Researcher: The target is a peptidylprolyl isomerase from Theileria: MIQLDYAFPEDEEFLKKFEDVKLSTNLNMAIVNYKLNNFNDSIKHCNEVLSDYPDNLKALTRKAMSFMALCKLNEARSILMKILQLDENSEYAKKELERIKQIVTNK

The starting binder is a nanobody, numbered sequentially along its chain: EVQLVESGGGLVQPGGSLRLSCAASGGTSNINSIGWFRQAPGKEREFVAAMASLVGLIVYADSVKGRFTISADNSKNTAYLQMNSLKPEDTAVYYCAKIRRGRYTDWGQGTLVTVSS

A model of the two together, with the target as the first chain:
Amino acid sequence: MIQLDYAFPEDEEFLKKFEDVKLSTNLNMAIVNYKLNNFNDSIKHCNEVLSDYPDNLKALTRKAMSFMALCKLNEARSILMKILQLDENSEYAKKELERIKQIVTNK
Amino acid sequence: EVQLVESGGGLVQPGGSLRLSCAASGGTSNINSIGWFRQAPGKEREFVAAMASLVGLIVYADSVKGRFTISADNSKNTAYLQMNSLKPEDTAVYYCAKIRRGRYTDWGQGTLVTVSS
């Protein structure tokens, strides 16, 4: 049964626009909530993006930043390692992993 | 696995109102991105409304704009379609589906709405 691969032709353009707006707005709301110190809400919007696009670097990065701000270092480390797996040249991920290492060792 | 179940359909007079429900169950997480569709006998399925609730994105088909309202109650994992000022041309089986990655998924089995004198 090949039913799941169809939107109606007009629906394909609609769906692309709907998904583009949903994606960009969730990413923007993750940023805004982060800047407002609403870190759990920032993560909520990151998770909405990641549920459909698990390798989205913008959402992963904002999620890691929010975990760092919450002092949830294990959760942040896990995300930062995934960022490096997807982008081995990420200066942000390298810097933050070193920061976590210093926190743990220099108590 | 996702299970979407529509309910609330029935027979109603022109000008009447109905509220349809789309409940998510079976361990599925949410109804954050939901679309409503309808199919009249002998016609192609058509879009009615869609919502991405976490970002406040709501879209209606022109044929229902101003008469239908999409909403959600996350505590009940349920989306709603409030249908007011119903017309005979609104007669159809109504379906809900999740909207993921630019596709409609996890279709329910549908609920019949009949608008007749």

Where does it sit?

Modeller: On a mostly helical surface, where target F14, L15, F18 and V21 form a greasy patch, with K22, E48 and D52 offering charges nearby. All structures and effects here are computed, not measured, by comparing how well predicted interfaces score.

Researcher: Take L54S in CDR2 with R100D and Y104F in CDR3. L54 rests on target K44 and E48, R100 bonds to target S51 and D52, and Y104 lies against target D11 and L15.

Modeller: This mutant scores far below the start. Serine loses target K44, phenylalanine trades target D11 for L4, and D100 puts a negative charge beside target D52. Repulsion replacing a salt bridge probably contributes.

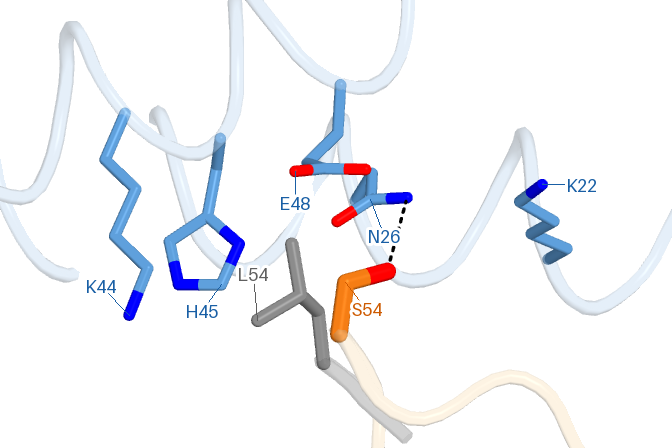
L54S near target K44, H45 and E48, with the old side chain gray, the new one orange and target residues blue. Each close-up shows one of several predicted models, with close polar atoms joined by dashes; the text counts only contacts that most of the models share.

Researcher: What about N32R and S33N in CDR1, with R100S? N32 hydrogen-bonds to target E48 and S33 to target K22, while R100 pairs with target D52.

Modeller: Predicted affinity increases, making this the best design so far. The binder shifts: R32 forms a salt bridge with target E48, N33 hydrogen-bonds to it too, and S100 hydrogen-bonds to target D52. Framework R45 also pairs with target D11. Better matching of these acids may explain the gain, though no substitution is isolated.

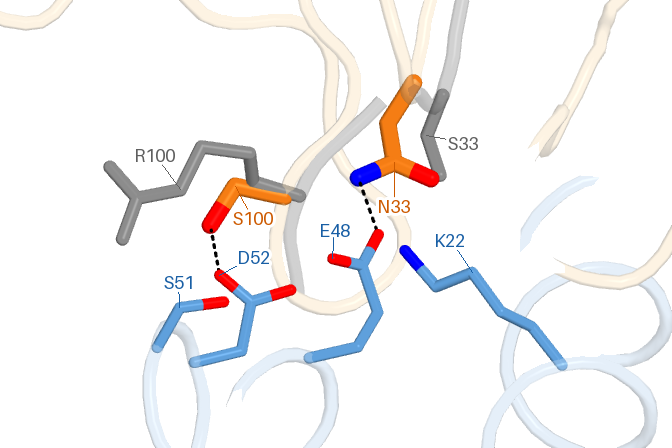
R100S and S33N with target K22, E48, S51 and D52.

Researcher: Building on that, A50G, V55I and R101Y? In CDR2, A50 touches target F14 and F18, and V55 touches target T25, N26 and M29. R101 lies along target D52 and Y53.

Modeller: The predicted effect is strongly negative, with no reliable placement of the binder. Glycine removes a methyl from the aromatic patch, but there are no contacts to confirm a cause.

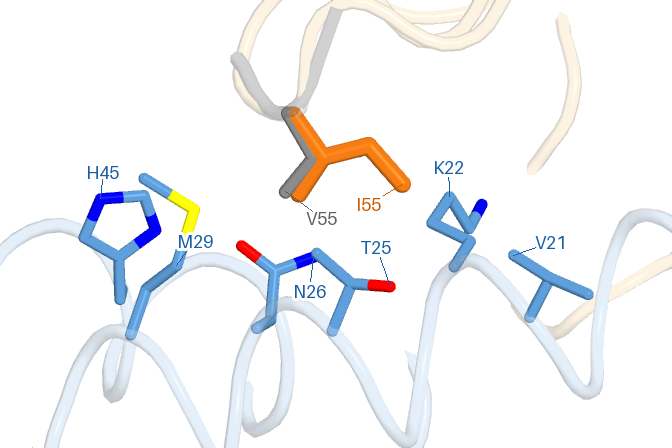
V55I laid onto the earlier design's pose, near target T25, N26 and M29.

Researcher: And A50F, V55Y and G102F? The first two sites have those same partners, and G102's backbone bonds to target E19.

Modeller: Predicted binding is much weaker, and the complex is uncertain. Three rings replacing small residues might crowd the interface.

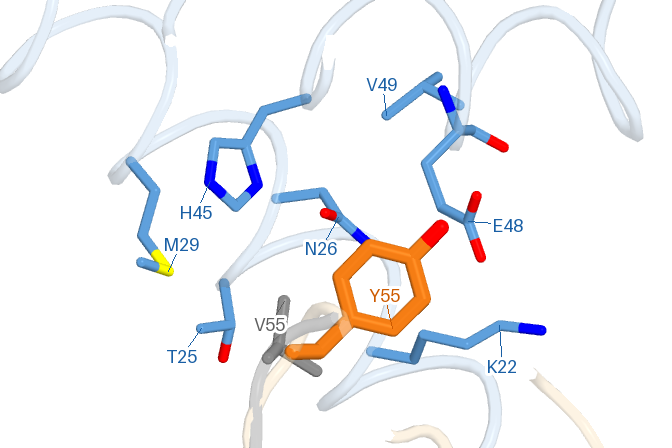
V55Y laid onto the earlier design's pose, near target T25, N26 and M29.

Researcher: How do R32N, V59A and R101G fare? R32 pairs with target E48, V59 touches target F14, and R101 covers target D52 and Y53.

Modeller: They score far below the best design so far. A59 reaches target F14 and F18, but N32 only grazes target E48, and G101 keeps just a backbone bond to target D52. R45's salt bridge goes too. Removing two positive charges from an acidic site is a plausible cost.

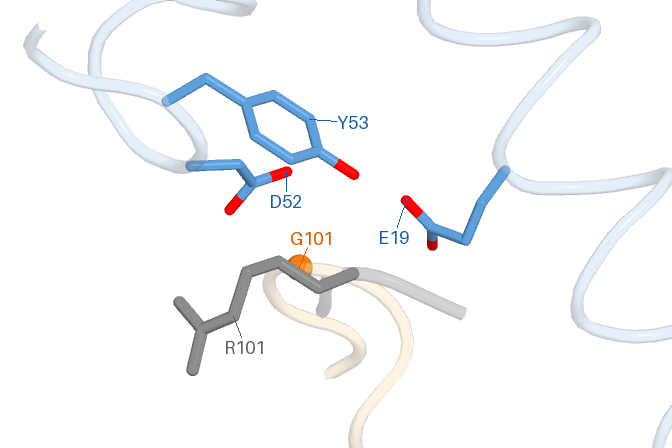
R101G with target E19, D52 and Y53.

Researcher: Consider V59I, S100N and T105K. V59 meets target F14, S100 bonds to target D52, and T105 has no lasting contact.

Modeller: Predicted affinity decreases sharply. I59 adds target F18, N100 keeps the bond and K105 finds no steady partner. However, the binder moves, separating R45 from target D11 and A50 from target F14, which may outweigh the added contact.

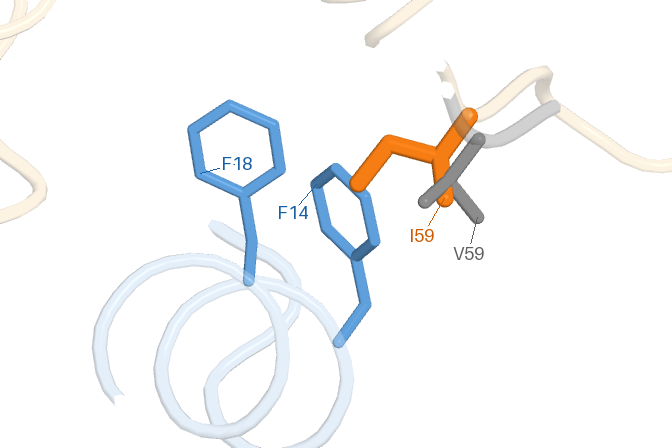
V59I with target F14 and F18.

Researcher: What of M51P, I99Y and R103Y? M51 brushes target F18, I99 presses against it, and R103 skims target D5 and L15.

Modeller: The mutant scores far lower and has no trustworthy pose. Proline could distort CDR2, or tyrosine could crowd target F18, but both are guesses.

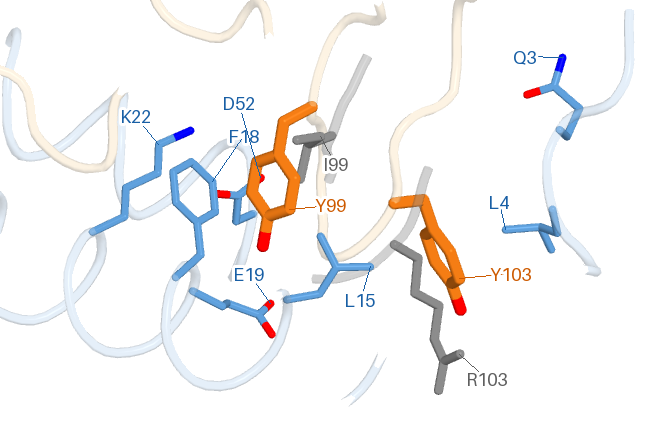
I99Y and R103Y near target L15, F18 and E19.

Researcher: Then N33K, L57Y and Y104T? N33 bonds to target E48, L57 covers target F18, V21 and K22, and Y104 bonds to target D11 while touching L15.

Modeller: The predicted effect is heavily negative. Three contact points change together and no dependable arrangement emerges, so the cause stays open.

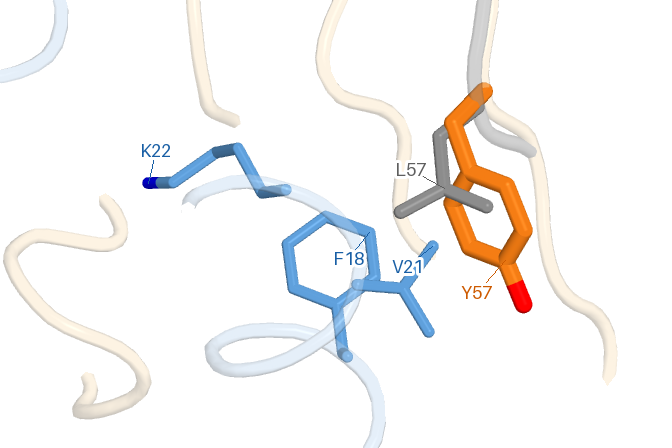
L57Y laid onto the earlier design's pose, near target F18, V21 and K22.

Researcher: Suppose I58T, S100R and R101G. I58 has no steady partner, S100 bonds to target D52, and R101 lies on target D52 and Y53.

Modeller: Predicted binding is weaker. T58 stays out of contact, R100 and G101 only brush the target, and R45 loses target D11. Moving the arginine one place seems not to preserve its grip.

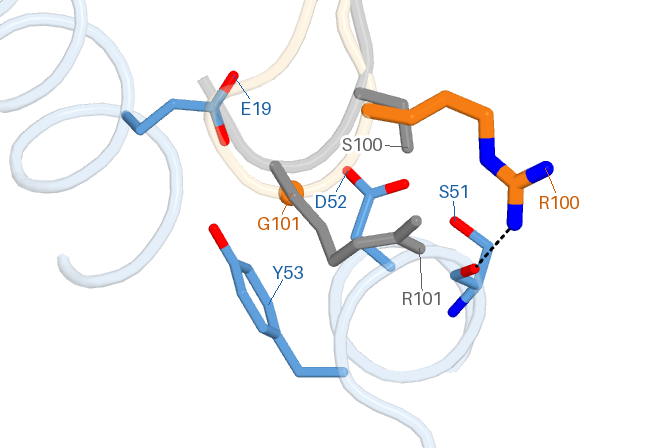
R101G and S100R with target E19, S51, D52 and Y53.

Researcher: How about V55I, R101K and Y104L? V55 sits on target T25, N26 and M29, R101 on target D52 and Y53, and Y104 on target D11 and L15.

Modeller: This mutant scores above the best design so far and replaces it. In a shifted pose, I55 touches target K22, T25 and N26. K101 keeps both partners and adds a backbone bond to target D52, while L104 retains target L15 without the bond to D11. These similar side chains may simply fit better together. V55I also appeared in a much poorer mutant, so its company matters.

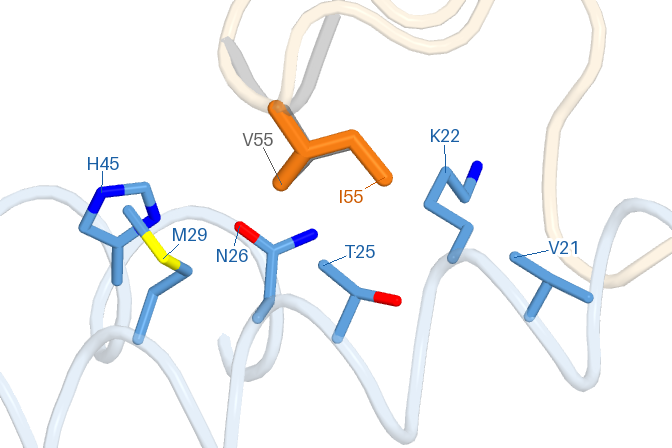
V55I with target K22, T25, N26 and M29.

Researcher: From there, A50L, L57Y and L104Y? A50 touches target F14 and F18, L57 target F18 and V21, and L104 target L15.

Modeller: Predicted affinity decreases. All three larger residues keep the same partners, so the contacts don't explain the drop.

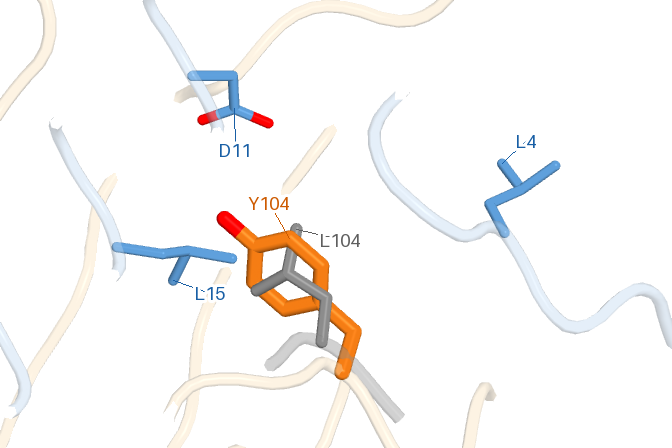
L104Y with target L4, D11 and L15.

Researcher: What happens with R32K, L54Y and V59M? R32 pairs with target E48, L54 lies across target K44, H45 and E48, and V59 meets target F14 and F18.

Modeller: Predicted binding is far weaker. K32 and Y54 keep their partners, while M59 leaves target F14 for K17, F18 and V21. Other contacts form, but N33 loses its bond to target E48, I55 leaves target N26 and K101 leaves target Y53. Extra bulk may unsettle these neighbours.

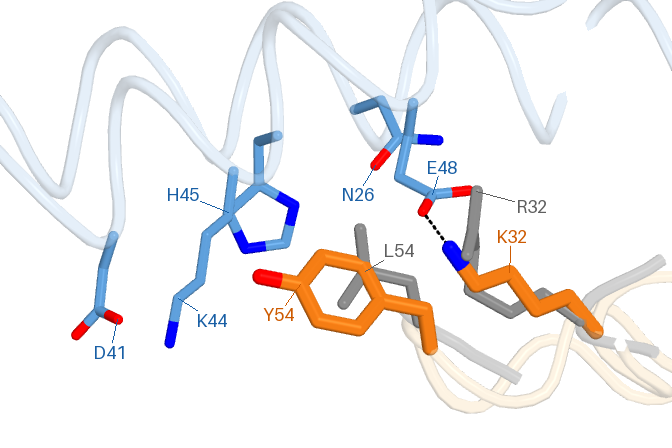
L54Y and R32K with target K44, H45 and E48.

Researcher: And N33D, S100R and K101P? N33 touches target K22 and bonds to target E48. S100 and K101 both bond to target D52, with K101 also on target Y53.

Modeller: The predicted effect is large and negative. D33 gains a salt bridge with target K22 but sits near the like charges of target E48 and D52. Both bonds to target D52 vanish: R100 merely grazes target E19, and proline, which has no backbone hydrogen to donate, only packs. Repulsion and lost bonds probably both count.

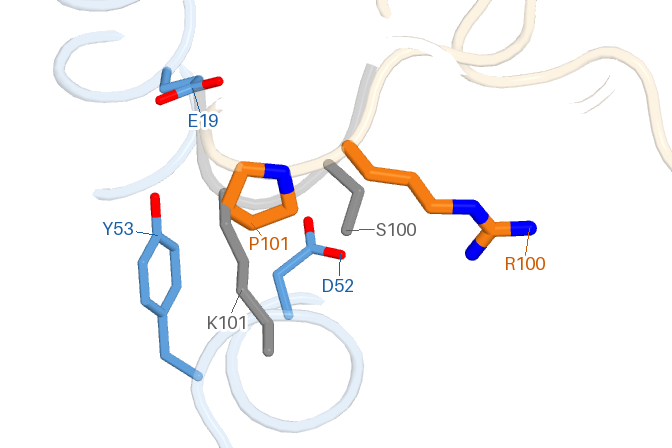
K101P and S100R with target E19, D52 and Y53.

Researcher: What if N33D comes with S100G and G102R? N33 and S100 start as before, and G102's backbone bonds to target E19.

Modeller: It scores far below the best design so far. The pose changes, with D33 pairing with target K22 and R102 with target E19. Yet D33 is still close to target E48, and G100 loses target D52. The new salt bridges apparently cannot compensate.

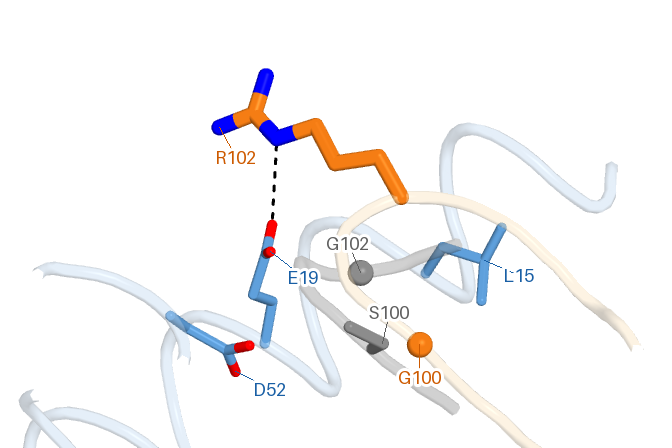
G102R and S100G with target L15, E19 and D52.

Researcher: Or N33Y, S100N and G102R, replacing the residues that bond to target E48, D52 and E19?

Modeller: Predicted affinity falls steeply. Y33 keeps its bond and adds target F18, and R102 lies against target L15, K16 and E19, but N100 hardly reaches target D52. A52, I55 and K101 each lose a partner, suggesting that the larger residues disturb the fit.

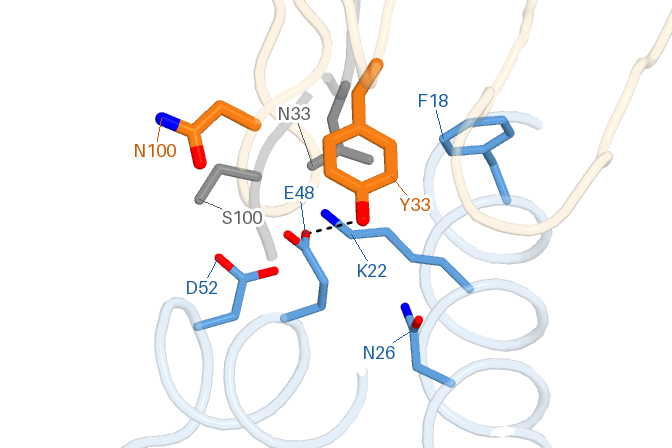
N33Y and S100N with target F18, K22, E48 and D52.

Researcher: Take A50D, L57F and L104F. These sites cover target F14, F18, V21 and L15.

Modeller: Predicted binding is much weaker. D50 pairs with target K22 but leaves F14, F57 adds target T25, and F104 stays on target L15. Framework F47 gains contacts, while A52 and I99 lose target F18. An acid probably suits this greasy patch poorly.

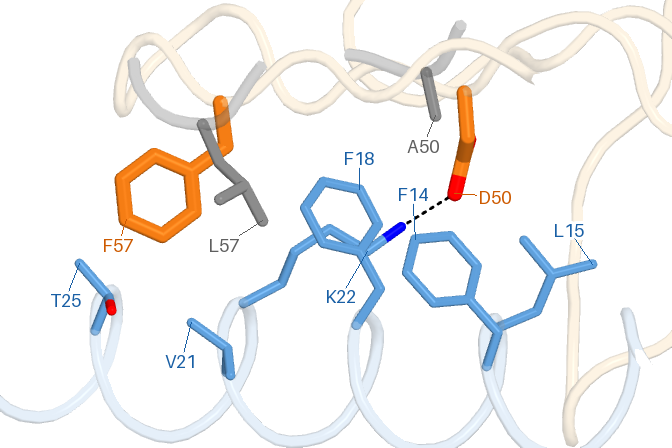
L57F and A50D with target F14, F18, V21, K22 and T25.

Researcher: What about N33Y, A50Y and I99W? N33 meets target K22 and E48, A50 target F14 and F18, and I99 target L15 and F18.

Modeller: This mutant scores far lower, and its position on the target is unresolved. Crowding around target F18 is possible but unconfirmed.

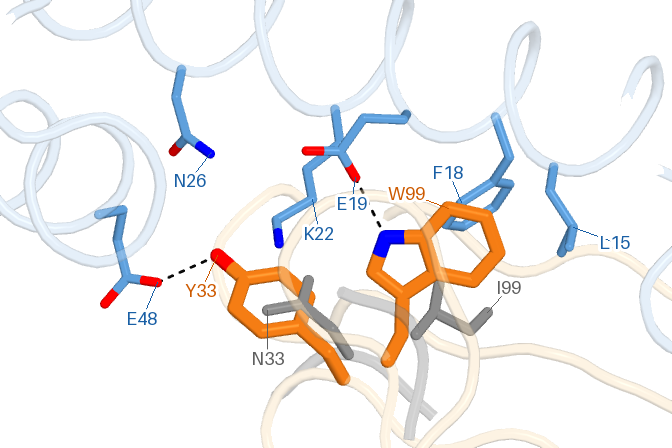
I99W and N33Y near target L15, F18, K22 and E48.

Researcher: And S100D, K101R and L104F? S100 and K101 bond to target D52, K101 also touches target Y53, and L104 rests on target L15.

Modeller: The predicted effect is strongly negative. F104 keeps its partner as the binder shifts, but R101 loses the backbone bond and target Y53. D100 again faces the negative charge of target D52, making repulsion a likely factor.

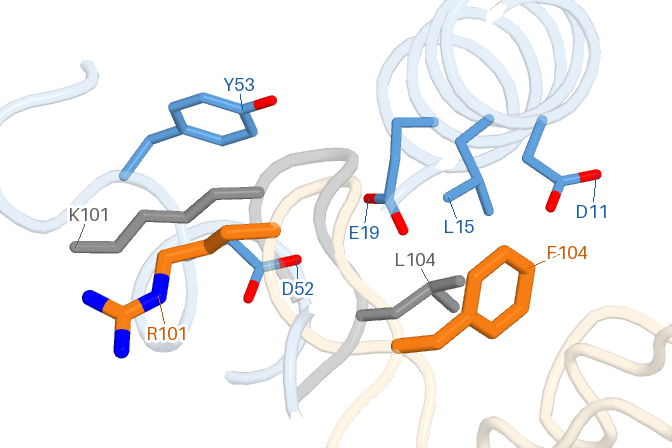
K101R and L104F with target L15, D52 and Y53.

Researcher: How do L57E, G102Y and R103Y compare? L57 covers target F18 and V21, G102 bonds to target E19, and R103 skims target L15.

Modeller: Predicted affinity decreases. E57 keeps its partners and bonds to the backbone of target K22, but the tyrosines only brush the loop around target Y6 and A7. Losing the bond to target E19 and placing an acid on nonpolar residues may both hurt.

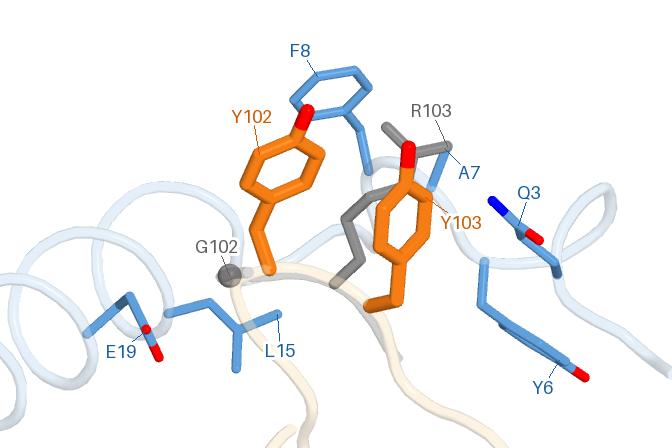
G102Y and R103Y near target Y6, A7, F8, L15 and E19.

Researcher: Which design comes out best overall?

Modeller: The one carrying N32R, S33N, V55I, R100S, R101K and Y104L. It scores above the start, with a confidently predicted interface: EVQLVESGGGLVQPGGSLRLSCAASGGTSNIRNIGWFRQAPGKEREFVAAMASLIGLIVYADSVKGRFTISADNSKNTAYLQMNSLKPEDTAVYYCAKISKGRLTDWGQGTLVTVSS

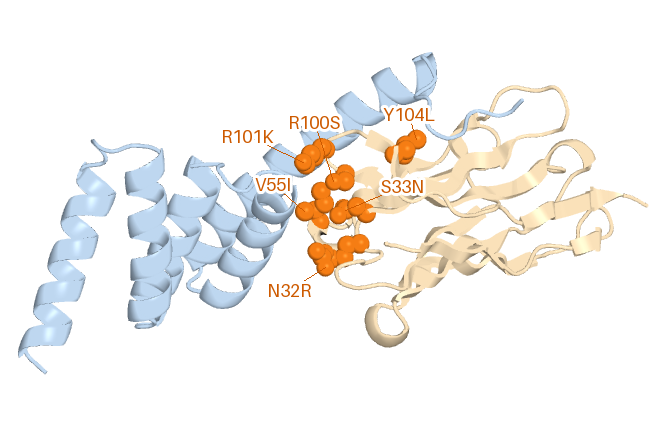
The final complex, with the target pale blue, the binder pale orange and side chains that differ from the start as orange spheres.

Researcher: So what does this target want from a binder?

Modeller: The predictions favor compact nonpolar side chains at binder positions 50, 52, 57, 59, 99 and 104, joining framework F47 over target F14, L15, F18 and V21. Binder L54 and I55 extend that packing toward target H45 and T25.

For the target's acids, they favor R32 and neutral N33 at E48, small polar S100 and long positive K101 at D52, framework R45 at D11, and G102's backbone at E19.

They disfavor acids at binder 33, 50, 57 and 100, glycine or proline at 101, and added aromatic bulk around the greasy patch. Extra contacts often come with poorer predicted binding when existing ones are lost. Because substitutions always come in groups, each single-position preference remains an inference.